# Mutations at the interface of a nanobody and a DUF1016 domain

The target was a bacterial DUF1016 N-terminal domain-containing protein.

Target sequence: MKKDDITALYTPDFIQEIKRIVTNARQKAYAAINSAMVEAYWQMGKRIVEQEQQGKDRADYGSQLLKSLSKELTAEFGKGFPVNSLYYFRQFYLAFPEKLPTAWGILTCHITSVC

Starting nanobody (both chains numbered sequentially): QVQLVETGGGLVQAGGSLRLSCVASGGTDRIFITGWFRQAPGKERDFVAGIFRGMPMIYYQDSVKGRFTISRDNAKNTVYLQMNSLKPEDTAVYYCKAGSDPEDDPFRVYTVWGRGTLVTVSS

Structure prediction before any mutation:
């Protein structure tokens, strides 16, 4: 009948409400982090493609660029930047070069000190 | 050649819901990303949501987060956009776009657009 011999400490509705609050907060936090990382991946892809243009006269430059970049990012930030992921960031930018949200424009203006 | 067809557009009242479908045909095994864009009257075409095939990554424009959900059914070669809590400012022609890479040059990317489907959200 009773759980843990403590009756009327709370109803099942109370626990479900607390669980919903925690679940909703976690989902919002995850979505915000995911969105920021996807924007960063697009910007990384763009910069990778720009770098490839500078070195396209060298044999295997694109492949070597991704391998070297992966090694550098792994050394600095740990796992999460294998060559295959960097390849997908590059492909992401190439497939969807249409400008993503206004944060890009604001950041570019701030970085260059030109508005 | 990859071809995309959007369906599911229509007229809906504010607060309502619609589900858009982007059905792909042709070399669909080479598609690595599919996205939804929209173009309101007098505006530029704007990104809405995107989904990768090979990675668990989904991206939404800030104005649609929490209201729109993008998903994929690989068996049907279909990408969906579930649009809930619709607002008049969501009124636009919705286009899907796919990115694919050719078998002989994986560093090249081909893109294709669908024809679009009109979504009208009335007050």

Nothing was measured, and all structures and effects on binding were predicted by a model.

## Around the target's Phe96 and Val38

Round 1 mutated the binder's glycine 35 to leucine and lysine 97 to phenylalanine. On the target, Gly35 grazed Phe96, while Lys97 lay against Phe96, hydrogen-bonded to the Ala95 backbone and formed a salt bridge with Glu98. Predicted binding went down sharply, and the starting design was retained. No reliable complex emerged, possibly because phenylalanine can supply neither polar bond.

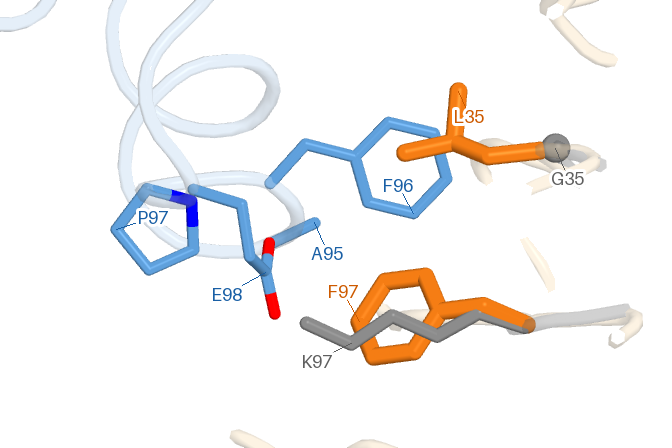
Lysine 97 to phenylalanine and glycine 35 to leucine are overlaid on the earlier pose, with old side chains gray, new ones orange and target residues Ala95 to Glu98 blue. These views use one predicted model apiece and draw its polar contacts as dashes; some don't hold up in repeat predictions, and the text doesn't count them.

Round 2 changed isoleucine 33 to alanine and tyrosine 59 to phenylalanine. Ile33 rested on the target's Phe92 and Phe96; Tyr59 touched Val38 and Leu100 and hydrogen-bonded to Glu39. So edited, the binder was predicted to bind far less strongly and was dropped. Its placement was uncertain, but alanine may have left the target's aromatic rings poorly covered.

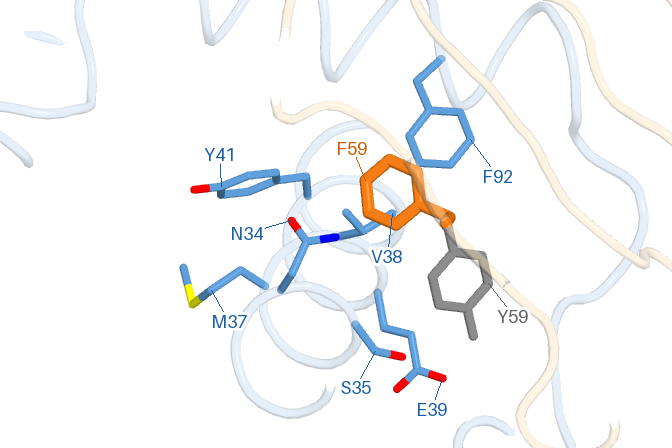
Tyrosine 59 to phenylalanine is overlaid on the earlier pose near target Val38 and Glu39.

## CDR3 and CDR2 along the target's helices

Round 3 examined phenylalanine 107 to tryptophan, where the old ring met the target's Leu66, Tyr87 and Arg90. Predicted binding was enhanced, making this the best design so far. Trp107 kept Leu66 and a backbone hydrogen bond to Arg90, and reached Gly62 and Ser63. The larger ring probably covered more of this helical surface.

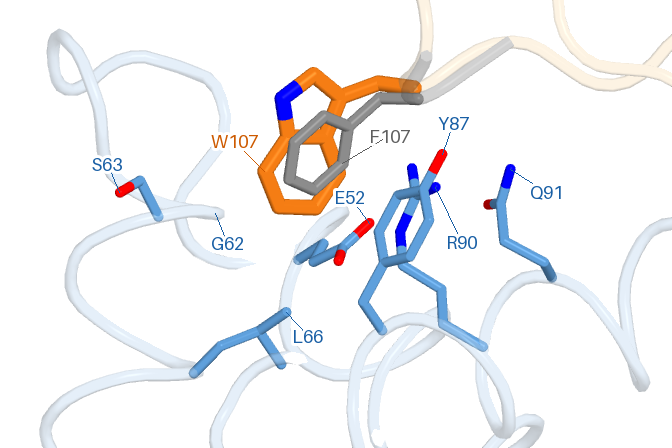
Phenylalanine 107 to tryptophan is shown with target Gly62, Ser63, Leu66 and Arg90.

Round 4 combined tryptophan 107 to leucine, at that same site, with valine 109 to threonine. Val109 sat against the target's Gln91, Leu94 and Ala95. Modelled binding fell steeply, and the pair was discarded. No convincing pose was found; lost ring area or a hydroxyl in a largely nonpolar spot could have been responsible.

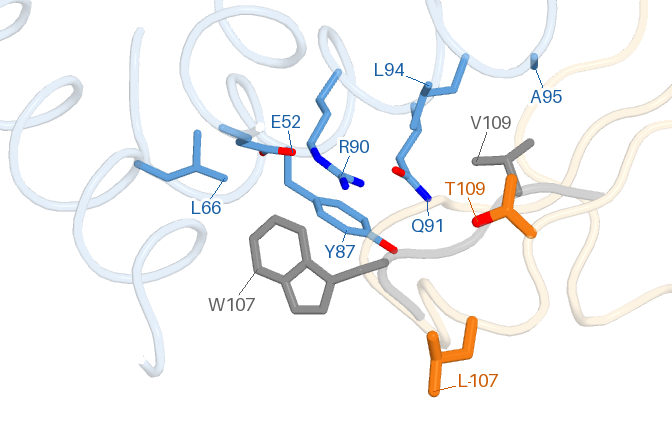
Tryptophan 107 to leucine and valine 109 to threonine are overlaid on the earlier pose near target Arg90 and Leu94.

Round 5 changed threonine 34 to serine and tyrosine 59 to serine. Thr34 only brushed the target's Phe96, and Tyr59 now contacted Ser35, Val38 and Lys99. The variant was expected to bind much more weakly and was set aside. It could not be placed reliably, perhaps because serine was too short to cover Val38.

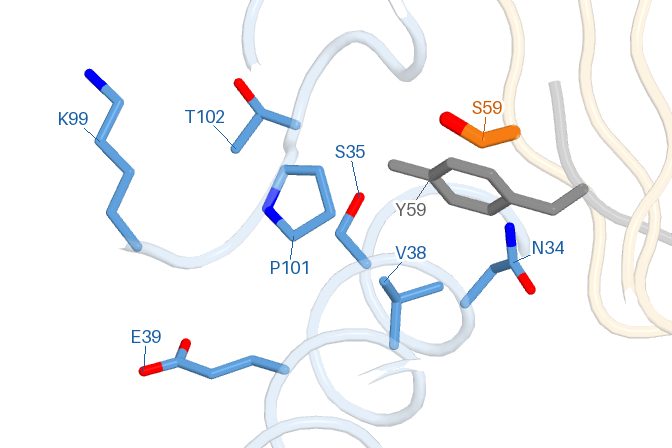
Tyrosine 59 to serine is shown with target Ser35, Val38 and Lys99.

Round 6 examined tryptophan 107 to serine with valine 109 to tryptophan, replacing the side chains against the target's Leu66 and Leu94, respectively. Predicted binding was greatly diminished, and neither was kept. Without a dependable structure, a gap at 107 and crowding at 109 both remained plausible.

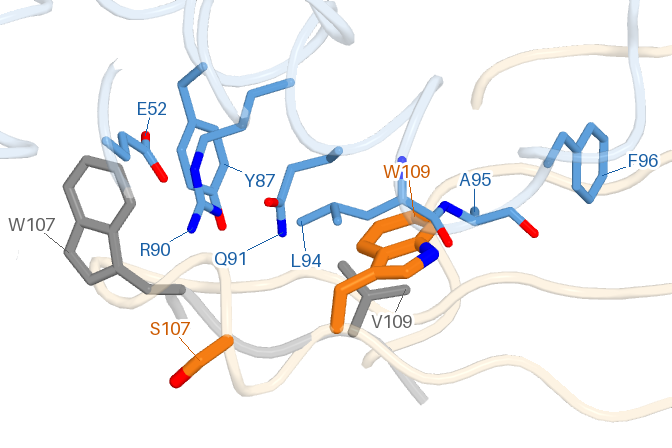
Tryptophan 107 to serine and valine 109 to tryptophan are overlaid on the earlier pose near target Arg90, Leu94 and Ala95.

Round 7 mutated glycine 54 to tyrosine and proline 106 to arginine. Gly54 scarcely reached the target's Tyr88, and the Pro106 backbone hydrogen-bonded to Tyr87 and Gln91. Computed binding went up, and both were carried forward. Tyr54 lay against Tyr88, while Arg106 kept the backbone bonds, leaned on Tyr87 and hydrogen-bonded to Tyr88. Either longer side chain might have helped by engaging the target's tyrosines.

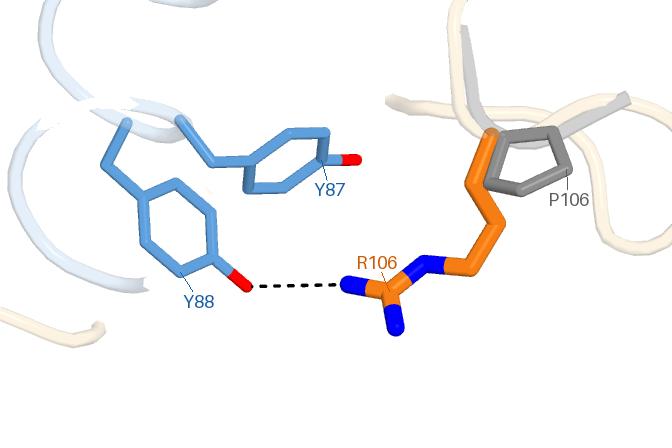
Proline 106 to arginine is shown with target Tyr87 and Tyr88.

## The CDR1 and CDR2 face

Round 8 changed phenylalanine 32 to tryptophan and arginine 53 to leucine. Phe32 touched the target's Tyr88, Gln91 and Ala95, whereas Arg53 had no lasting partner. The binder was predicted to bind far less strongly, so both were dropped. Trp32 added target Phe92, Leu53 made no steady contact, and the binder's Asp101 lost its hydrogen bond to Tyr87. These changes did not readily explain so large a decline.

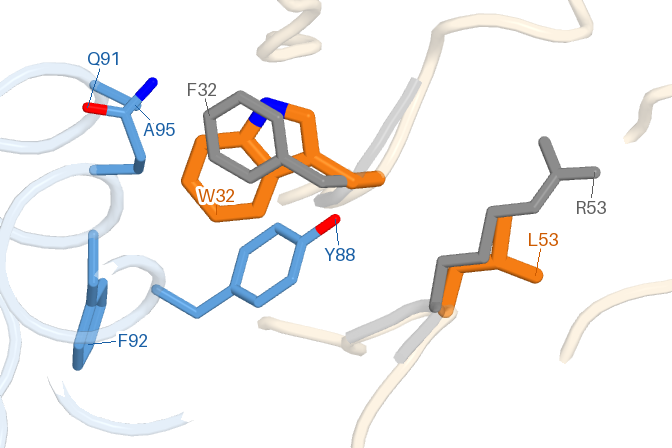
Phenylalanine 32 to tryptophan and arginine 53 to leucine are shown with target Tyr88 and Phe92.

Round 9 examined tyrosine 59 to phenylalanine with glutamate 103 to lysine. Tyr59 contacted the target's Ser35, Val38 and Leu100 and hydrogen-bonded to Glu39; Glu103 had no stable contact. Predicted binding was essentially unaffected, and the best design so far stood. Lys103 stayed unengaged, while Phe59 kept Val38 and met Phe92 and Phe96, perhaps offsetting the lost hydrogen bond. This pointed toward Ala33 as the main liability in round 2.

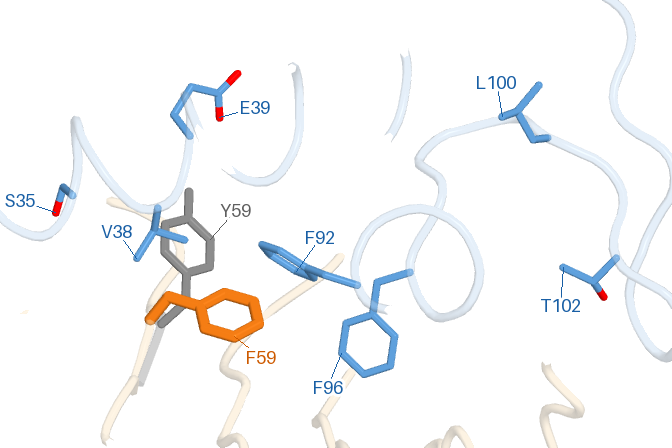
Tyrosine 59 to phenylalanine is shown with target Val38, Glu39, Phe92 and Phe96.

Round 10 mutated only phenylalanine 32 to methionine, beside the target's Tyr88, Gln91 and Ala95. Modelled binding went down, and Phe32 stayed. Met32 no longer reached Ala95, suggesting that a flexible chain filled this site less well than a ring.

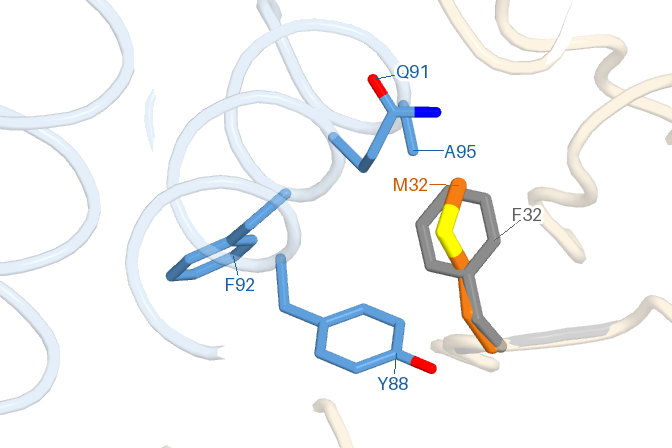
Phenylalanine 32 to methionine is shown with target Tyr88, Gln91 and Ala95.

Round 11 changed tyrosine 59 to asparagine and tryptophan 107 to valine, removing the rings against the target's Val38 and Leu66, respectively. This binder was expected to bind far more weakly and was abandoned. The pose moved, Asn59 held only Val38, and Val107 merely skimmed Arg90 and Leu94. The smaller side chains probably left both sites underfilled.

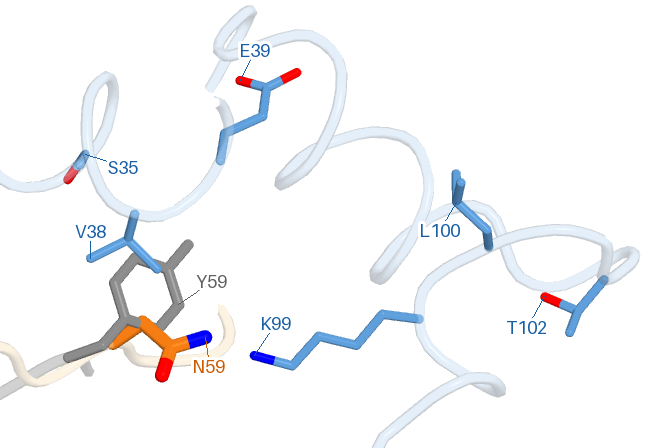
Tyrosine 59 to asparagine is shown with target Ser35, Val38 and Glu39.

Round 12 examined phenylalanine 32 to tyrosine with tyrosine 54 to glutamine. Both old rings touched the target's Tyr88, and Phe32 also met Gln91 and Ala95. Predicted binding was diminished, and neither mutation was adopted. Tyr32 gained a hydrogen bond to the Gln91 backbone and Gln54 still reached Tyr88, but the binder's Phe47 and Tyr59 lost target Leu100. The new bond apparently did not make up for poorer packing.

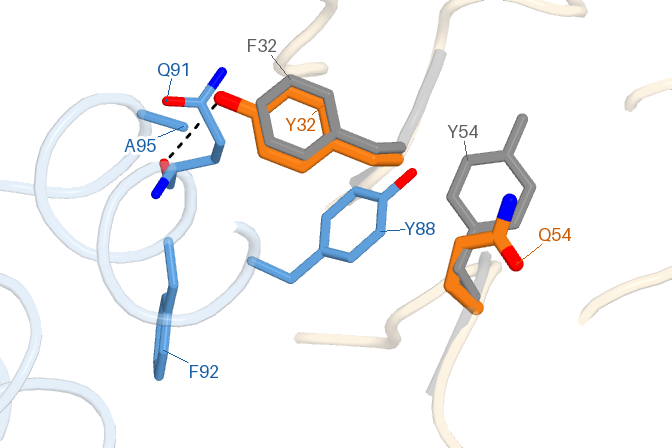
Phenylalanine 32 to tyrosine and tyrosine 54 to glutamine are shown with target Tyr88 and Gln91.

Round 13 mutated isoleucine 33 to tryptophan, methionine 57 to glutamine and lysine 97 to leucine. On the target, Ile33 covered Phe92 and Phe96, Met57 touched Val38 and Tyr41, and Lys97 bonded to Ala95 and Glu98. Computed binding dropped sharply, and the set was discarded. No credible complex formed, possibly through crowding at 33 or loss of the salt bridge.

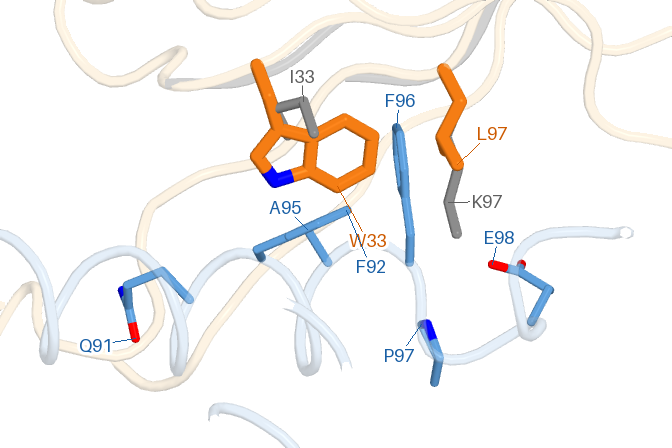
Isoleucine 33 to tryptophan and lysine 97 to leucine are overlaid on the earlier pose near target Phe92, Phe96 and Glu98.

Round 14 combined phenylalanine 32 to tryptophan, methionine 57 to glutamine and tyrosine 59 to phenylalanine. The old residues lay against the target's Tyr88, Tyr41 and Val38, respectively, among other partners. The variant was predicted to bind more strongly and became the best design so far. Trp32 and Phe59 both reached target Phe92, while Gln57 added Asn34 and hydrogen-bonded to Tyr41. Fuller coverage of Phe92 and the new polar bond may both have contributed. Each mutation had appeared in a far poorer variant, so its effect likely depended on the accompanying changes.

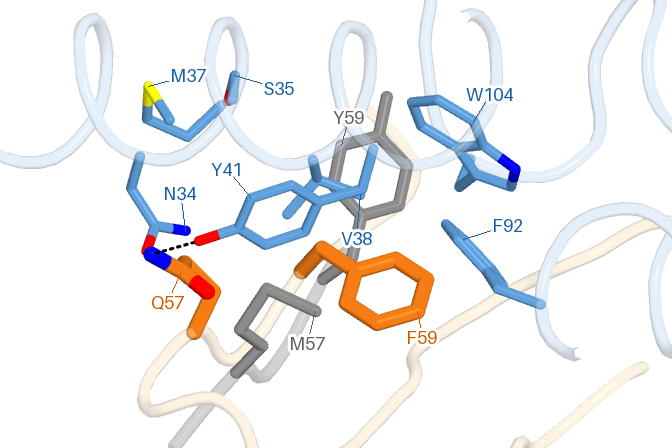
Tyrosine 59 to phenylalanine and methionine 57 to glutamine are shown with target Asn34, Val38, Tyr41 and Phe92.

## The target's surface from Tyr87 to Glu98

Round 15 examined arginine 106 to leucine with arginine 108 to tryptophan. Arg106 leaned on the target's Tyr87, and the two arginines made backbone hydrogen bonds to Tyr87 and Gln91, respectively. Predicted binding was severely diminished, so both arginines stayed. No trustworthy pose remained; the hydrophobic replacements may have reshaped the loop presenting those bonds.

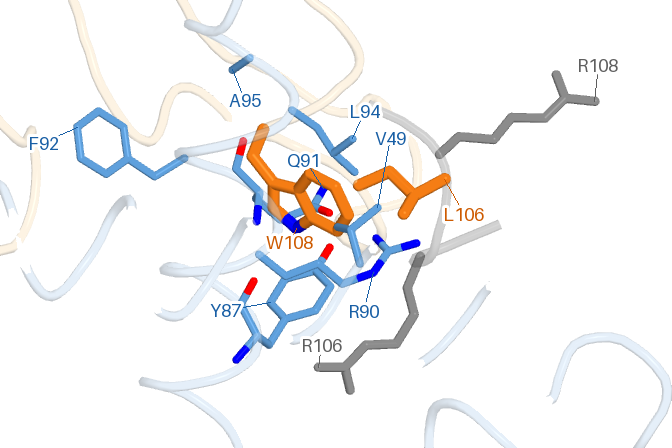
Arginine 108 to tryptophan and arginine 106 to leucine are overlaid on the earlier pose near target Tyr87 and Gln91.

Round 16 mutated tyrosine 110 to valine and threonine 111 to valine. Tyr110 had no persistent contact, and Thr111 rested on the target's Ala95. Modelled binding went up, and both were kept. The contacts were unchanged and offered no clear explanation, although a methyl in place of the hydroxyl at 111 might suit Ala95.

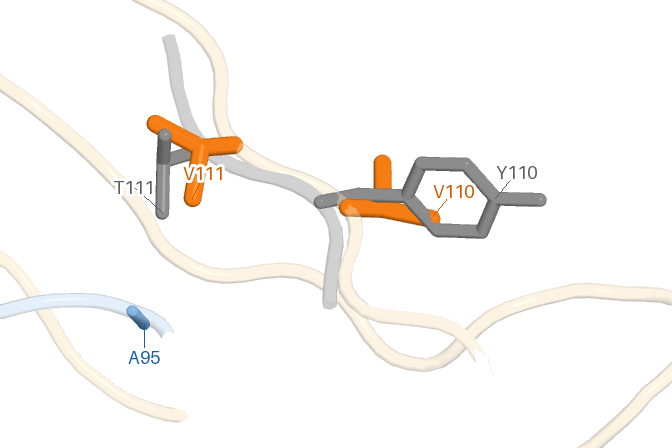
Threonine 111 to valine and tyrosine 110 to valine are shown with target Ala95.

Round 17 changed isoleucine 33 to threonine and phenylalanine 59 to isoleucine. Both old residues touched the target's Phe92, with Ile33 also on Phe96 and Phe59 on Val38. The binder was expected to bind much less strongly and was dropped. Its position could not be established, perhaps because both replacements thinned the hydrophobic cover over Phe92.

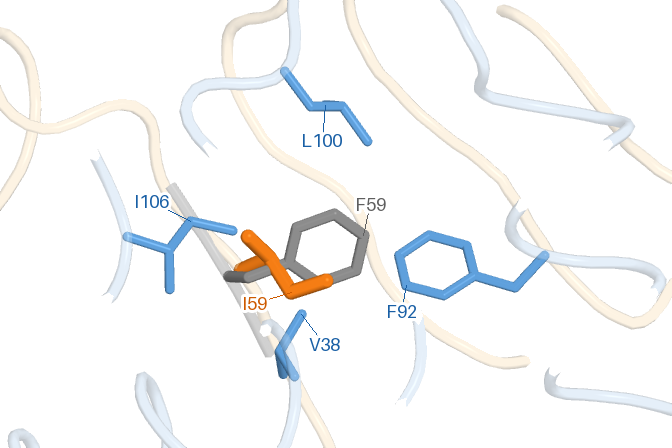
Phenylalanine 59 to isoleucine is overlaid on the earlier pose near target Val38 and Phe92.

Round 18 examined lysine 97 to tyrosine alone, where lysine engaged the target's Ala95, Phe96 and Glu98. Predicted binding was greatly diminished, and Lys97 was retained. Tyr97 touched only Phe96, the binder shifted, and its Ile33 and Phe47 left that ring. As suspected in rounds 1 and 13, packing seemed unable to replace lysine's salt bridge and hydrogen bond.

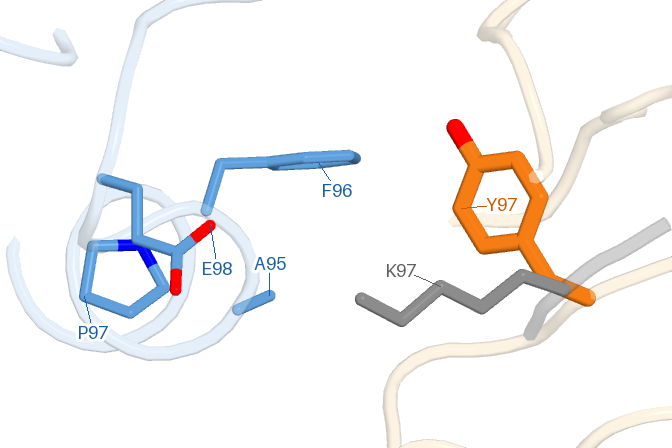
Lysine 97 to tyrosine is shown with target Ala95, Phe96 and Glu98.

## The interface as a whole

The best design overall came from round 16 and included the mutations of rounds 3, 7 and 14. It was predicted to bind far better than the starting nanobody, with a confidently modelled interface.

Final sequence: QVQLVETGGGLVQAGGSLRLSCVASGGTDRIWITGWFRQAPGKERDFVAGIFRYMPQIFYQDSVKGRFTISRDNAKNTVYLQMNSLKPEDTAVYYCKAGSDPEDDRWRVVVVWGRGTLVTVSS

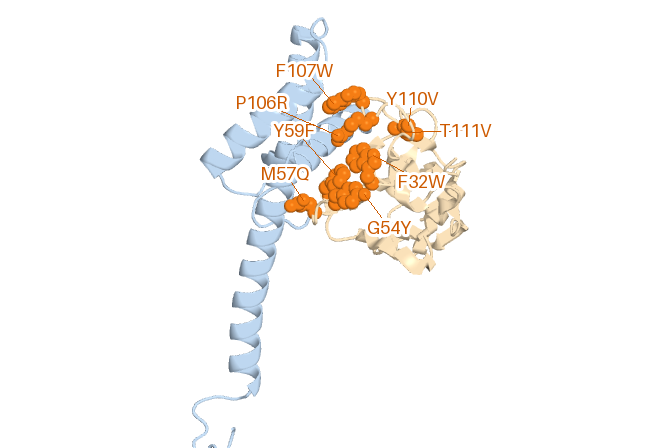
The final complex is shown with the target pale blue, the binder pale orange and side chains differing from the start as orange spheres.

The predictions favored hydrophobic cover over the target's Phe92 and Phe96, supplied by the binder's Trp32, Ile33 and Phe59 with support from Phe37, Phe47 and Phe52. The clearest preferences, from single mutations, were lysine at 97 for the target's Glu98 and Ala95 backbone, tryptophan at 107 for the Gly62, Leu66 and Arg90 surface, and a ring rather than methionine at 32.

Combined mutations gave less direct support for Tyr54 and Arg106 against the target's Tyr88 and Tyr87, Gln57 as a hydrogen-bond partner for Tyr41, and compact valines at 109 and 111 beside Ala95. The predictions argued against replacing Lys97 with an uncharged residue and, more tentatively, against altering Ile33, removing the rings at 59 or 107, or making both 106 and 108 hydrophobic.